A protein surface that mixes charged, polar and nonpolar side chains poses a problem of exchange. Covering its nonpolar atoms is favorable, but each polar group buried alongside them gives up water and needs a new partner. The target here, a fluoroacetyl-CoA-specific thioesterase-like domain-containing protein from Bacteroidota, presents such a surface where a helix lies beside a strand.

The target sequence, which may be one domain of the protein, is: MIVTAHNTAIAMGSGDLSVFATPAMIALMEKAAMELAAQYCEPGQTTVGTRVNVDHKRATAVGIEVEARAELVSQEGRKLTFRVVATDERGEIGSGEHDRFIVDREKFMSKL

The starting design is a 75-residue minibinder: GPEFRSIEDIRREARSGGIRSMEDLRPFMRRVRREARRNGLADAMRVIYFRRGNRVEFEIRFSDDESVAFSFELQ

Folding the sequences together gives this model.
Amino acid sequence: MIVTAHNTAIAMGSGDLSVFATPAMIALMEKAAMELAAQYCEPGQTTVGTRVNVDHKRATAVGIEVEARAELVSQEGRKLTFRVVATDERGEIGSGEHDRFIVDREKFMSKL
Amino acid sequence: GPEFRSIEDIRREARSGGIRSMEDLRPFMRRVRREARRNGLADAMRVIYFRRGNRVEFEIRFSDDESVAFSFELQ
Repeated sequence: MIVTAHNTAIAMGSGDLSVFATPAMIALMEKAAMELAAQYCEPGQTTVGTRVNVDHKRATAVGIEVEARAELVSQEGRKLTFRVVATDERGEIGSGEHDRFIVDREKFMSKL
Repeated sequence: GPEFRSIEDIRREARSGGIRSMEDLRPFMRRVRREARRNGLADAMRVIYFRRGNRVEFEIRFSDDESVAFSFELQ
């Protein structure tokens, strides 16, 4: 994706600089993990995020491309653990861990 | 579907272009996971997912020296 005025720290309220926001980086990382996690679901299942533990190590300017990748590093029953990494054209900008749980879609929503 | 006989069979099928959608991917990954378990590689296996616009890229690492990579466009 390209960093826009809409996903900067100032635009998202997570800071006062016009740089790629940490919560936007986390959203990009979670999207990659969620799409990978879908391959581990049966029909009627989905995943929900339960933990994010990442560092945002370098700032990225508006107009620069950012990408994220997810690696599944373990599965314990319905718990999936991912290594997540975000990069820009100069290399890694952040990395860490993310946990997701496989849930039944209808059952999960019925208990809200 | 038919079982893979080896990691090389997994690599061969991935290269043949038979995985062109997320719908193709799920049954393929079930077979890959089954083969990994049969060979004692399930705990060491890593699956790396990457999306660049509409292009999806996968890498399956079975060891430091053995991996398979493939990609396709989302429709």

Every structure and binding outcome here is computed, and none comes from measurement. Each mutant carries replacements in the template, meaning the best binder so far.

## Mutant 1: R26Y, V47K, F50N, R51N

R26Y lies in the binder's second helix, and V47K, F50N and R51N lie in its first strand. The starting design has no reliable placement on the target, so the old residues have no assignable partners. The mutant scores below the template and is set aside. Its placement is also uncertain, leaving no contacts to explain the result.

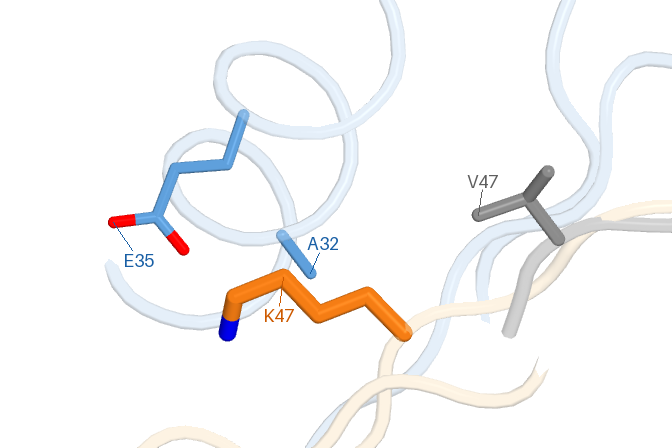
V47K near target Ala32 and Glu35, with the old binder laid onto the new pose, the old side chain gray, the new one orange and target residues blue. These views use one predicted model apiece and draw its polar contacts as dashes; the text goes by what most predictions agree on, which may be fewer bonds.

## Mutant 2: L25W, R46N, I48T, F50Y

L25W enlarges a side chain in the second helix, while R46N, I48T and F50Y alter the first strand. Again the old contacts are unknown. The combination is predicted to be damaging, and the starting design remains the template. No dependable binding geometry emerges, and no single replacement can be blamed.

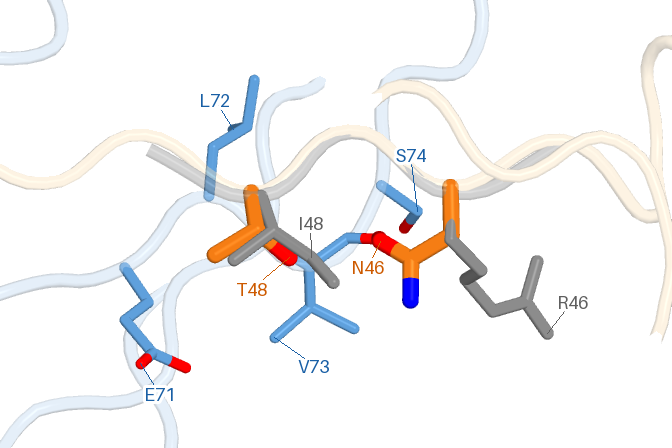
R46N and I48T near target Glu71, Leu72, Val73 and Ser74, with the old binder laid onto the new pose.

## Mutant 3: S16R, A69D

S16R adds a positive charge to a binder loop, and A69D a negative one to the third strand. Neither old residue has a known partner. The pair is predicted to be tolerated, with no real gain, and is not kept. Neither new side chain engages the target consistently, which may be why little changes.

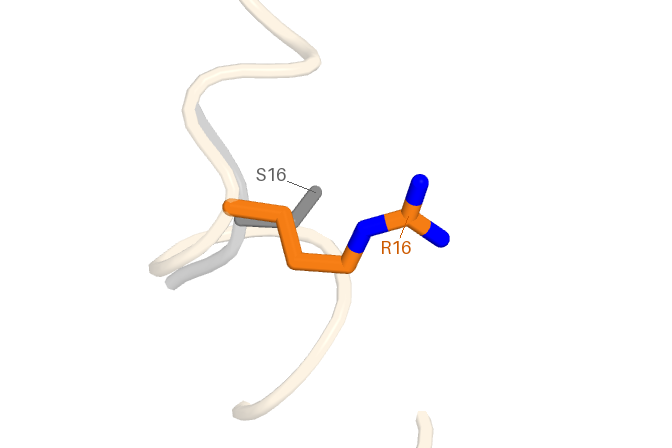
S16R, with no target residue close enough to be drawn.

## Mutant 4: I48T, F50Q

I48T and F50Q exchange hydrophobic residues of the first strand, still without defined contacts, for polar ones. The modelled interface improves, and this mutant becomes the template.

The binder now has a defined position. Its Gln50 hydrogen-bonds to target Glu67 and rests against target Arg69, while its Thr48 only grazes target Arg69, Ala70 and Glu71. An amide plausibly suits this charged stretch better than an aromatic ring does. I48T also appears in mutant 2, so it does not guarantee a gain, but neither replacement is tested alone.

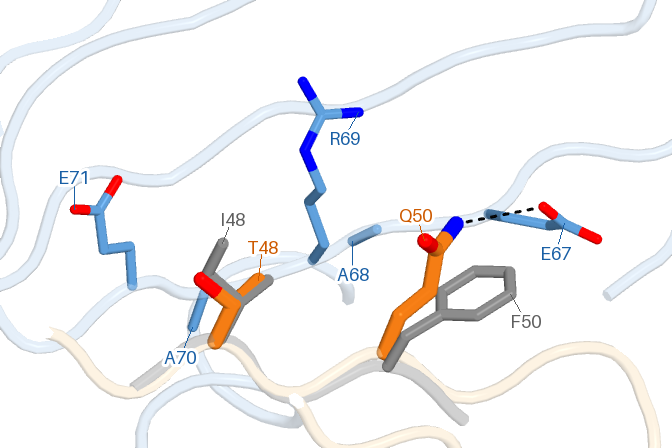
F50Q and I48T beside target Glu67, Ala68, Arg69, Ala70 and Glu71.

## Mutant 5: R26L, R33Q, Y49F, R52E

R26L and R33Q change the second helix, where Arg26 contacts target Gln39, and Arg33 hydrogen-bonds to that residue's backbone and leans on target Tyr40. Y49F removes the hydroxyl from a ring that lies against target Ala32, Glu35 and Leu36. This tyrosine also hydrogen-bonds to that glutamate and, backbone to backbone, to target Ala70. R52E reverses a charge paired with target Glu67.

The modelled interface deteriorates, and the template stands. The binder adopts a different pose, with its Leu26 on target Met12 and Pro23, its Gln33 bonded to target Thr22, and its Phe49 pairing backbones with target Val52. Binder Glu52 has no steady partner. Removing several polar interactions together probably undermines the earlier arrangement.

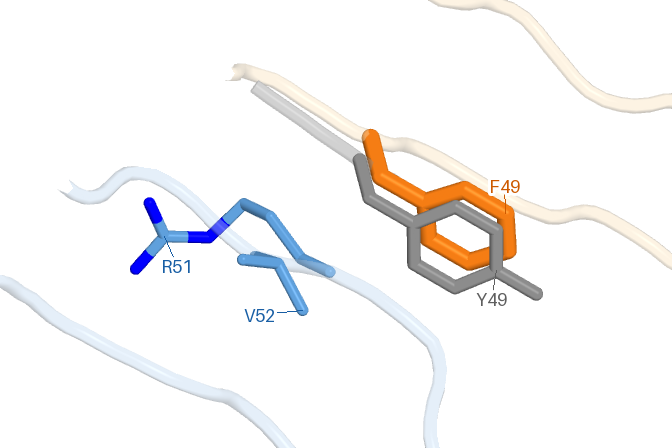
Y49F near target Arg51 and Val52, with the old binder laid onto the new pose.

## Mutant 6: L25G, R46F

L25G removes a helix side chain that touches target Gln39. R46F replaces a strand arginine that lies against target Glu71 and Val73 and forms a salt bridge with the former. This mutant scores below the template and is dropped.

Binder Phe46 keeps both neighbors without the salt bridge, and Gly25 hardly reaches target Gln39. New contacts, from binder Met22 to target Glu35 and binder Phe58 to target Gln39, do not compensate. Glycine may cost both packing and helix stability, though its effect cannot be separated from that of R46F.

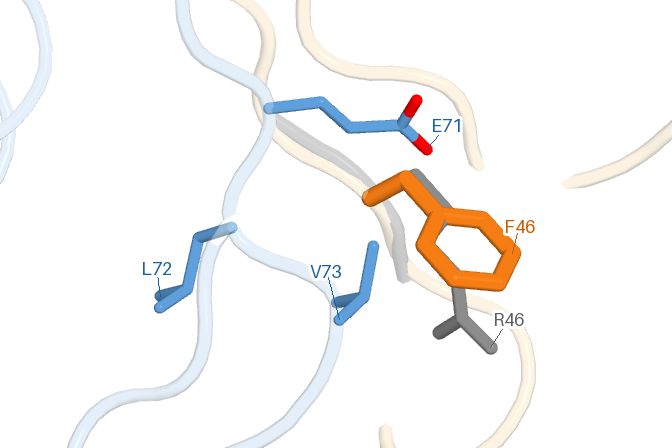
R46F beside target Glu71, Leu72 and Val73.

## Mutant 7: Q50R

Q50R puts a charge where glutamine hydrogen-bonds to target Glu67 and touches target Arg69. The mutant scores level with the template, which keeps Gln50. The new arginine forms a salt bridge with target Glu67 and still lies against Arg69. Attraction to one may be offset by repulsion from the other.

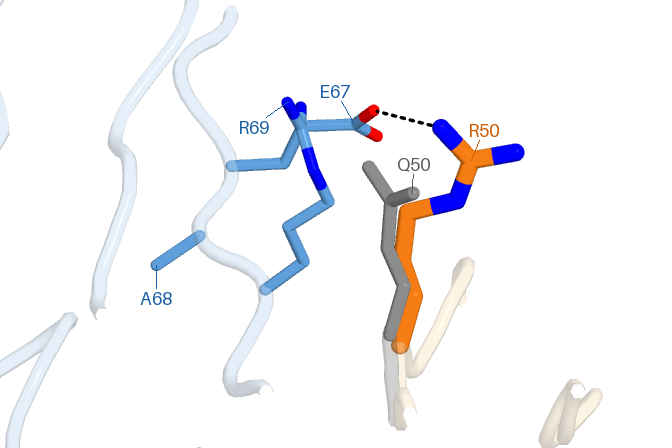
Q50R beside target Glu67, Ala68 and Arg69.

## Mutant 8: F58Q

In the second strand, F58Q replaces a ring that rests on target Leu36. The replacement is predicted to be strongly advantageous and enters the template.

Binder Gln58 hydrogen-bonds to target Gln39. Amides can both donate and accept hydrogen bonds, so glutamine may satisfy a polar group that phenylalanine cannot. The salt bridge from binder Arg46 to target Glu71 disappears despite the gain, suggesting that it is dispensable.

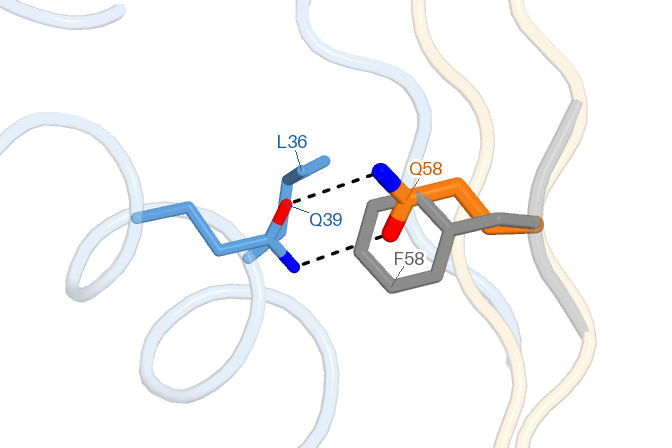
F58Q beside target Leu36 and Gln39.

## Mutant 9: V47N

V47N makes a first-strand position polar. The valine sits against target Leu36, and its backbone hydrogen-bonds to that of target Leu72. The modelled interface deteriorates sharply, so valine stays.

Binder Asn47 preserves the backbone bond but loses the contact with target Leu36, and the returning salt bridge from binder Arg46 to target Glu71 does not rescue it. Valine probably supplies nonpolar cover for the leucine, along with a branched shape that favors a strand.

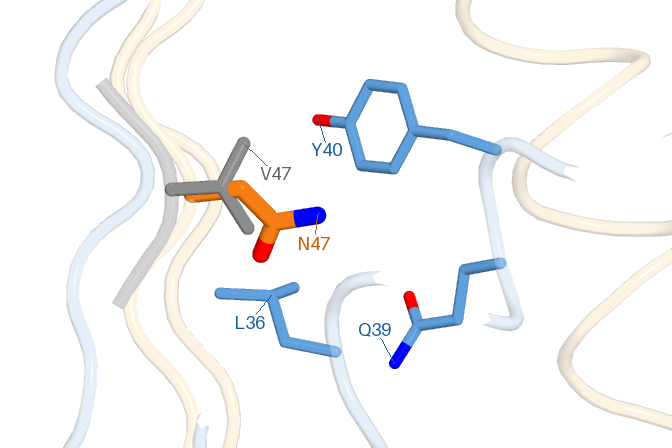
V47N near target Leu36, Gln39 and Tyr40.

## Mutant 10: R51L

R51L removes a first-strand charge that pairs with target Glu35 but also lies near the positive target Lys31. The replacement is predicted to be damaging and is not adopted.

Binder Leu51 merely brushes target Lys31 and Ala68, while binder Arg46 regains its bridge to target Glu71. The attraction lost at position 51 seems to outweigh any relief from the neighboring like charge.

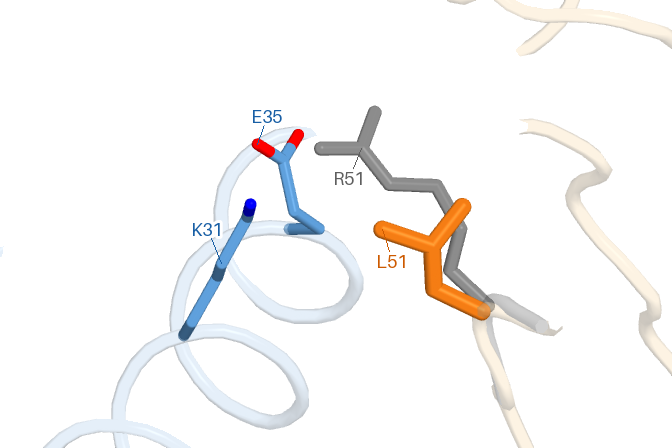
R51L near target Lys31 and Glu35.

## Mutant 11: Q58H

Q58H substitutes an imidazole ring for the amide that hydrogen-bonds to target Gln39. The mutant scores far below the template, and glutamine is retained.

Binder His58 also hydrogen-bonds to target Gln39, so the contacts alone do not explain the loss. Since phenylalanine and histidine both fare much worse than glutamine here, a flexible amide may fit where a rigid ring is awkward.

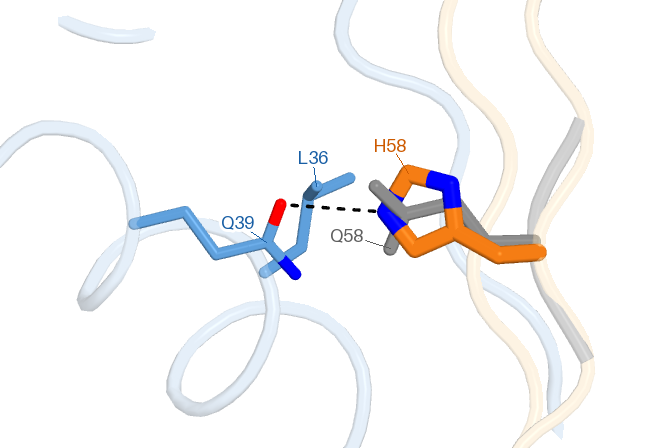
Q58H beside target Leu36 and Gln39.

## Mutant 12: I19L, P27A, E35F, R37E

I19L lies in a binder loop, and P27A, E35F and R37E in its second helix. None of the old residues touches the target consistently. Together the replacements are predicted to be advantageous, and all four pass into the template.

The new residues also lack steady target contacts, so any explanation is indirect. Replacing proline with alanine could stabilize a helix that carries interface residues, but the gain belongs to the group.

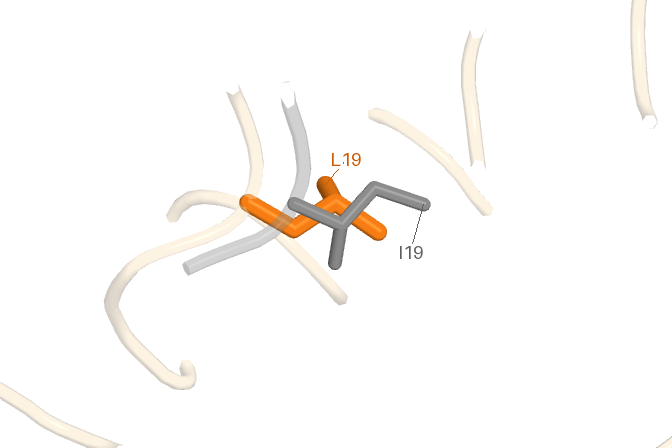
I19L, with no target residue near enough to be shown.

## Mutant 13: R52N

R52N shortens and neutralizes a first-strand residue that lies against target Glu67 in a salt bridge. The modelled interface is essentially unchanged in quality, and the template keeps arginine. Binder Asn52 hydrogen-bonds to target Glu65 and Glu67, which probably makes up for the lost ion pair.

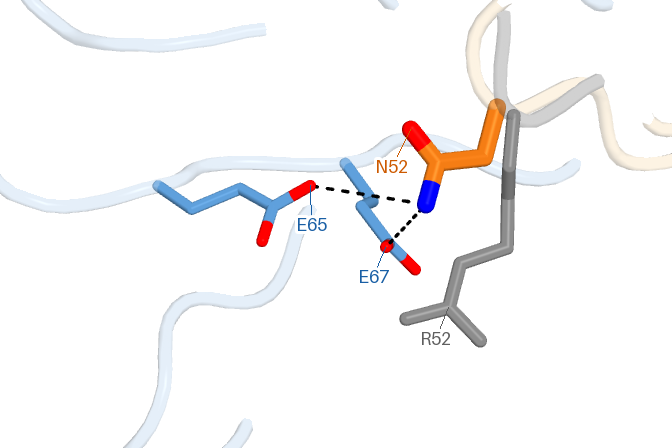
R52N beside target Glu65 and Glu67.

## Mutant 14: R33T

R33T shortens the helix residue that hydrogen-bonds to the backbone of target Gln39 and lies along target Tyr40. The mutant scores below the template and is discarded.

Binder Thr33 loses the hydrogen bond and scarcely meets the tyrosine. Reach is the likely issue, although threonine's low preference for helices may contribute.

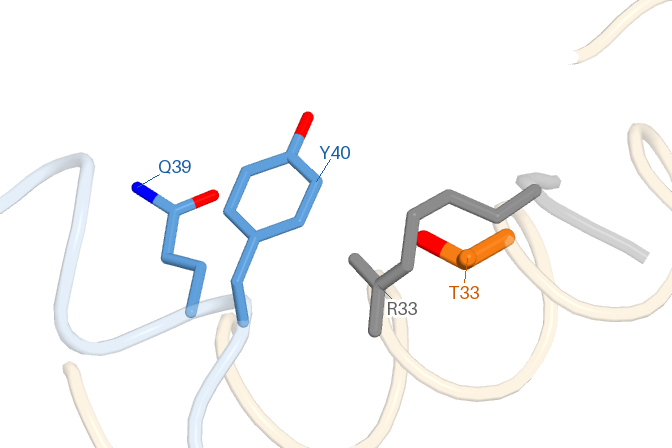
R33T near target Gln39 and Tyr40.

## Mutant 15: R30T, R61I

R30T replaces a helix arginine that forms a salt bridge with target Glu42, and R61I a second-strand arginine with no regular target partner. The pair is predicted to be tolerated but is not carried forward.

Neither new residue holds a target contact. Elsewhere, binder Arg46 forms a salt bridge with target Glu71, and binder Thr48 settles against the same glutamate. These gains may offset the loss, or the bridge to target Glu42 may simply be worth little.

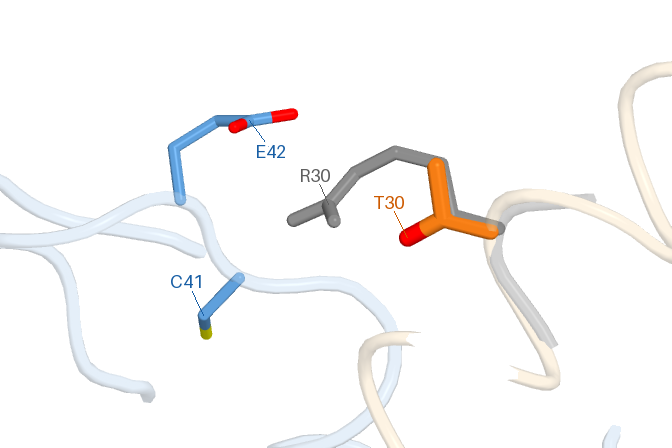
R30T near target Cys41 and Glu42.

## Mutant 16: R26Q, V47Y, Y49L, Q50F

R26Q changes a helix residue touching target Gln39. In the first strand, V47Y and Y49L alter the residues covering target Leu36, of which the tyrosine also meets target Ala32 and Glu35. Q50F replaces the amide bonded to target Glu67. The combination is predicted to be severely damaging, and the template is unchanged.

Both strand-pairing backbone bonds survive, and binder Gln26 gains hydrogen bonds to the backbone of target Ala38 and Cys41. However, binder Tyr47 loses target Leu36, binder Leu49 loses target Ala32 and the hydrogen bond to target Glu35, and binder Phe50 touches target Glu67 and Arg69 without hydrogen bonding. No one replacement can be blamed, but backbone pairing appears insufficient without matching side chains.

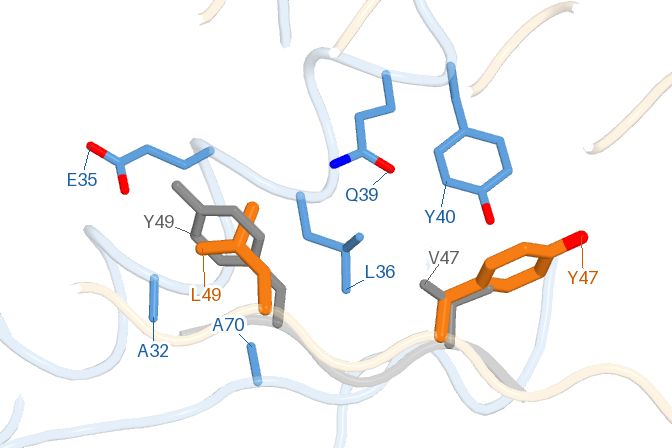
Y49L and V47Y among target Ala32, Glu35, Leu36, Gln39, Tyr40 and Ala70.

## What the predictions favor

The best design is mutant 12, which carries I19L, P27A, E35F, R37E, I48T, F50Q and F58Q. It scores far above the start, and its interface is predicted with confidence.

Its sequence is: GPEFRSIEDIRREARSGGLRSMEDLRAFMRRVRRFAERNGLADAMRVTYQRRGNRVEQEIRFSDDESVAFSFELQ

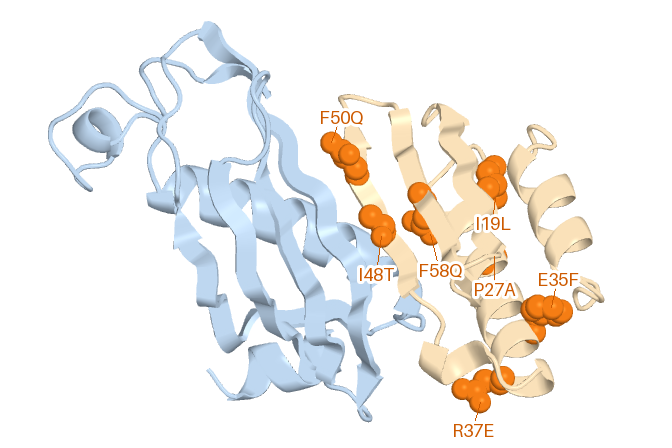
The final complex, with the target pale blue, the binder pale orange and side chains that differ from the start as orange spheres.

The predictions favor a binder strand that pairs with the backbone of target Ala70 and Leu72 while its side chains cover the adjacent target helix. Binder position 47 suits a compact hydrophobic residue, valine, against target Leu36. Tyrosine at 49 combines packing with a hydrogen bond to target Glu35, although it is never varied alone.

Around this core, the models prefer polar side chains with reach: glutamine at binder position 58 for target Gln39, arginine at 51 for target Glu35, and arginine at 33 for target Tyr40 and the Gln39 backbone. Binder Leu25, Arg26 and Met29 add packing around that same glutamine. Near target Glu67 there is more freedom, with glutamine or arginine accepted at binder position 50 and arginine or asparagine at 52. The salt bridges from binder Arg30 and Arg46 appear optional, and replacements away from the interface can help.

The predictions argue against a ring at binder position 58, asparagine at 47, leucine at 51, a short side chain at 33, and giving up several matched contacts at once.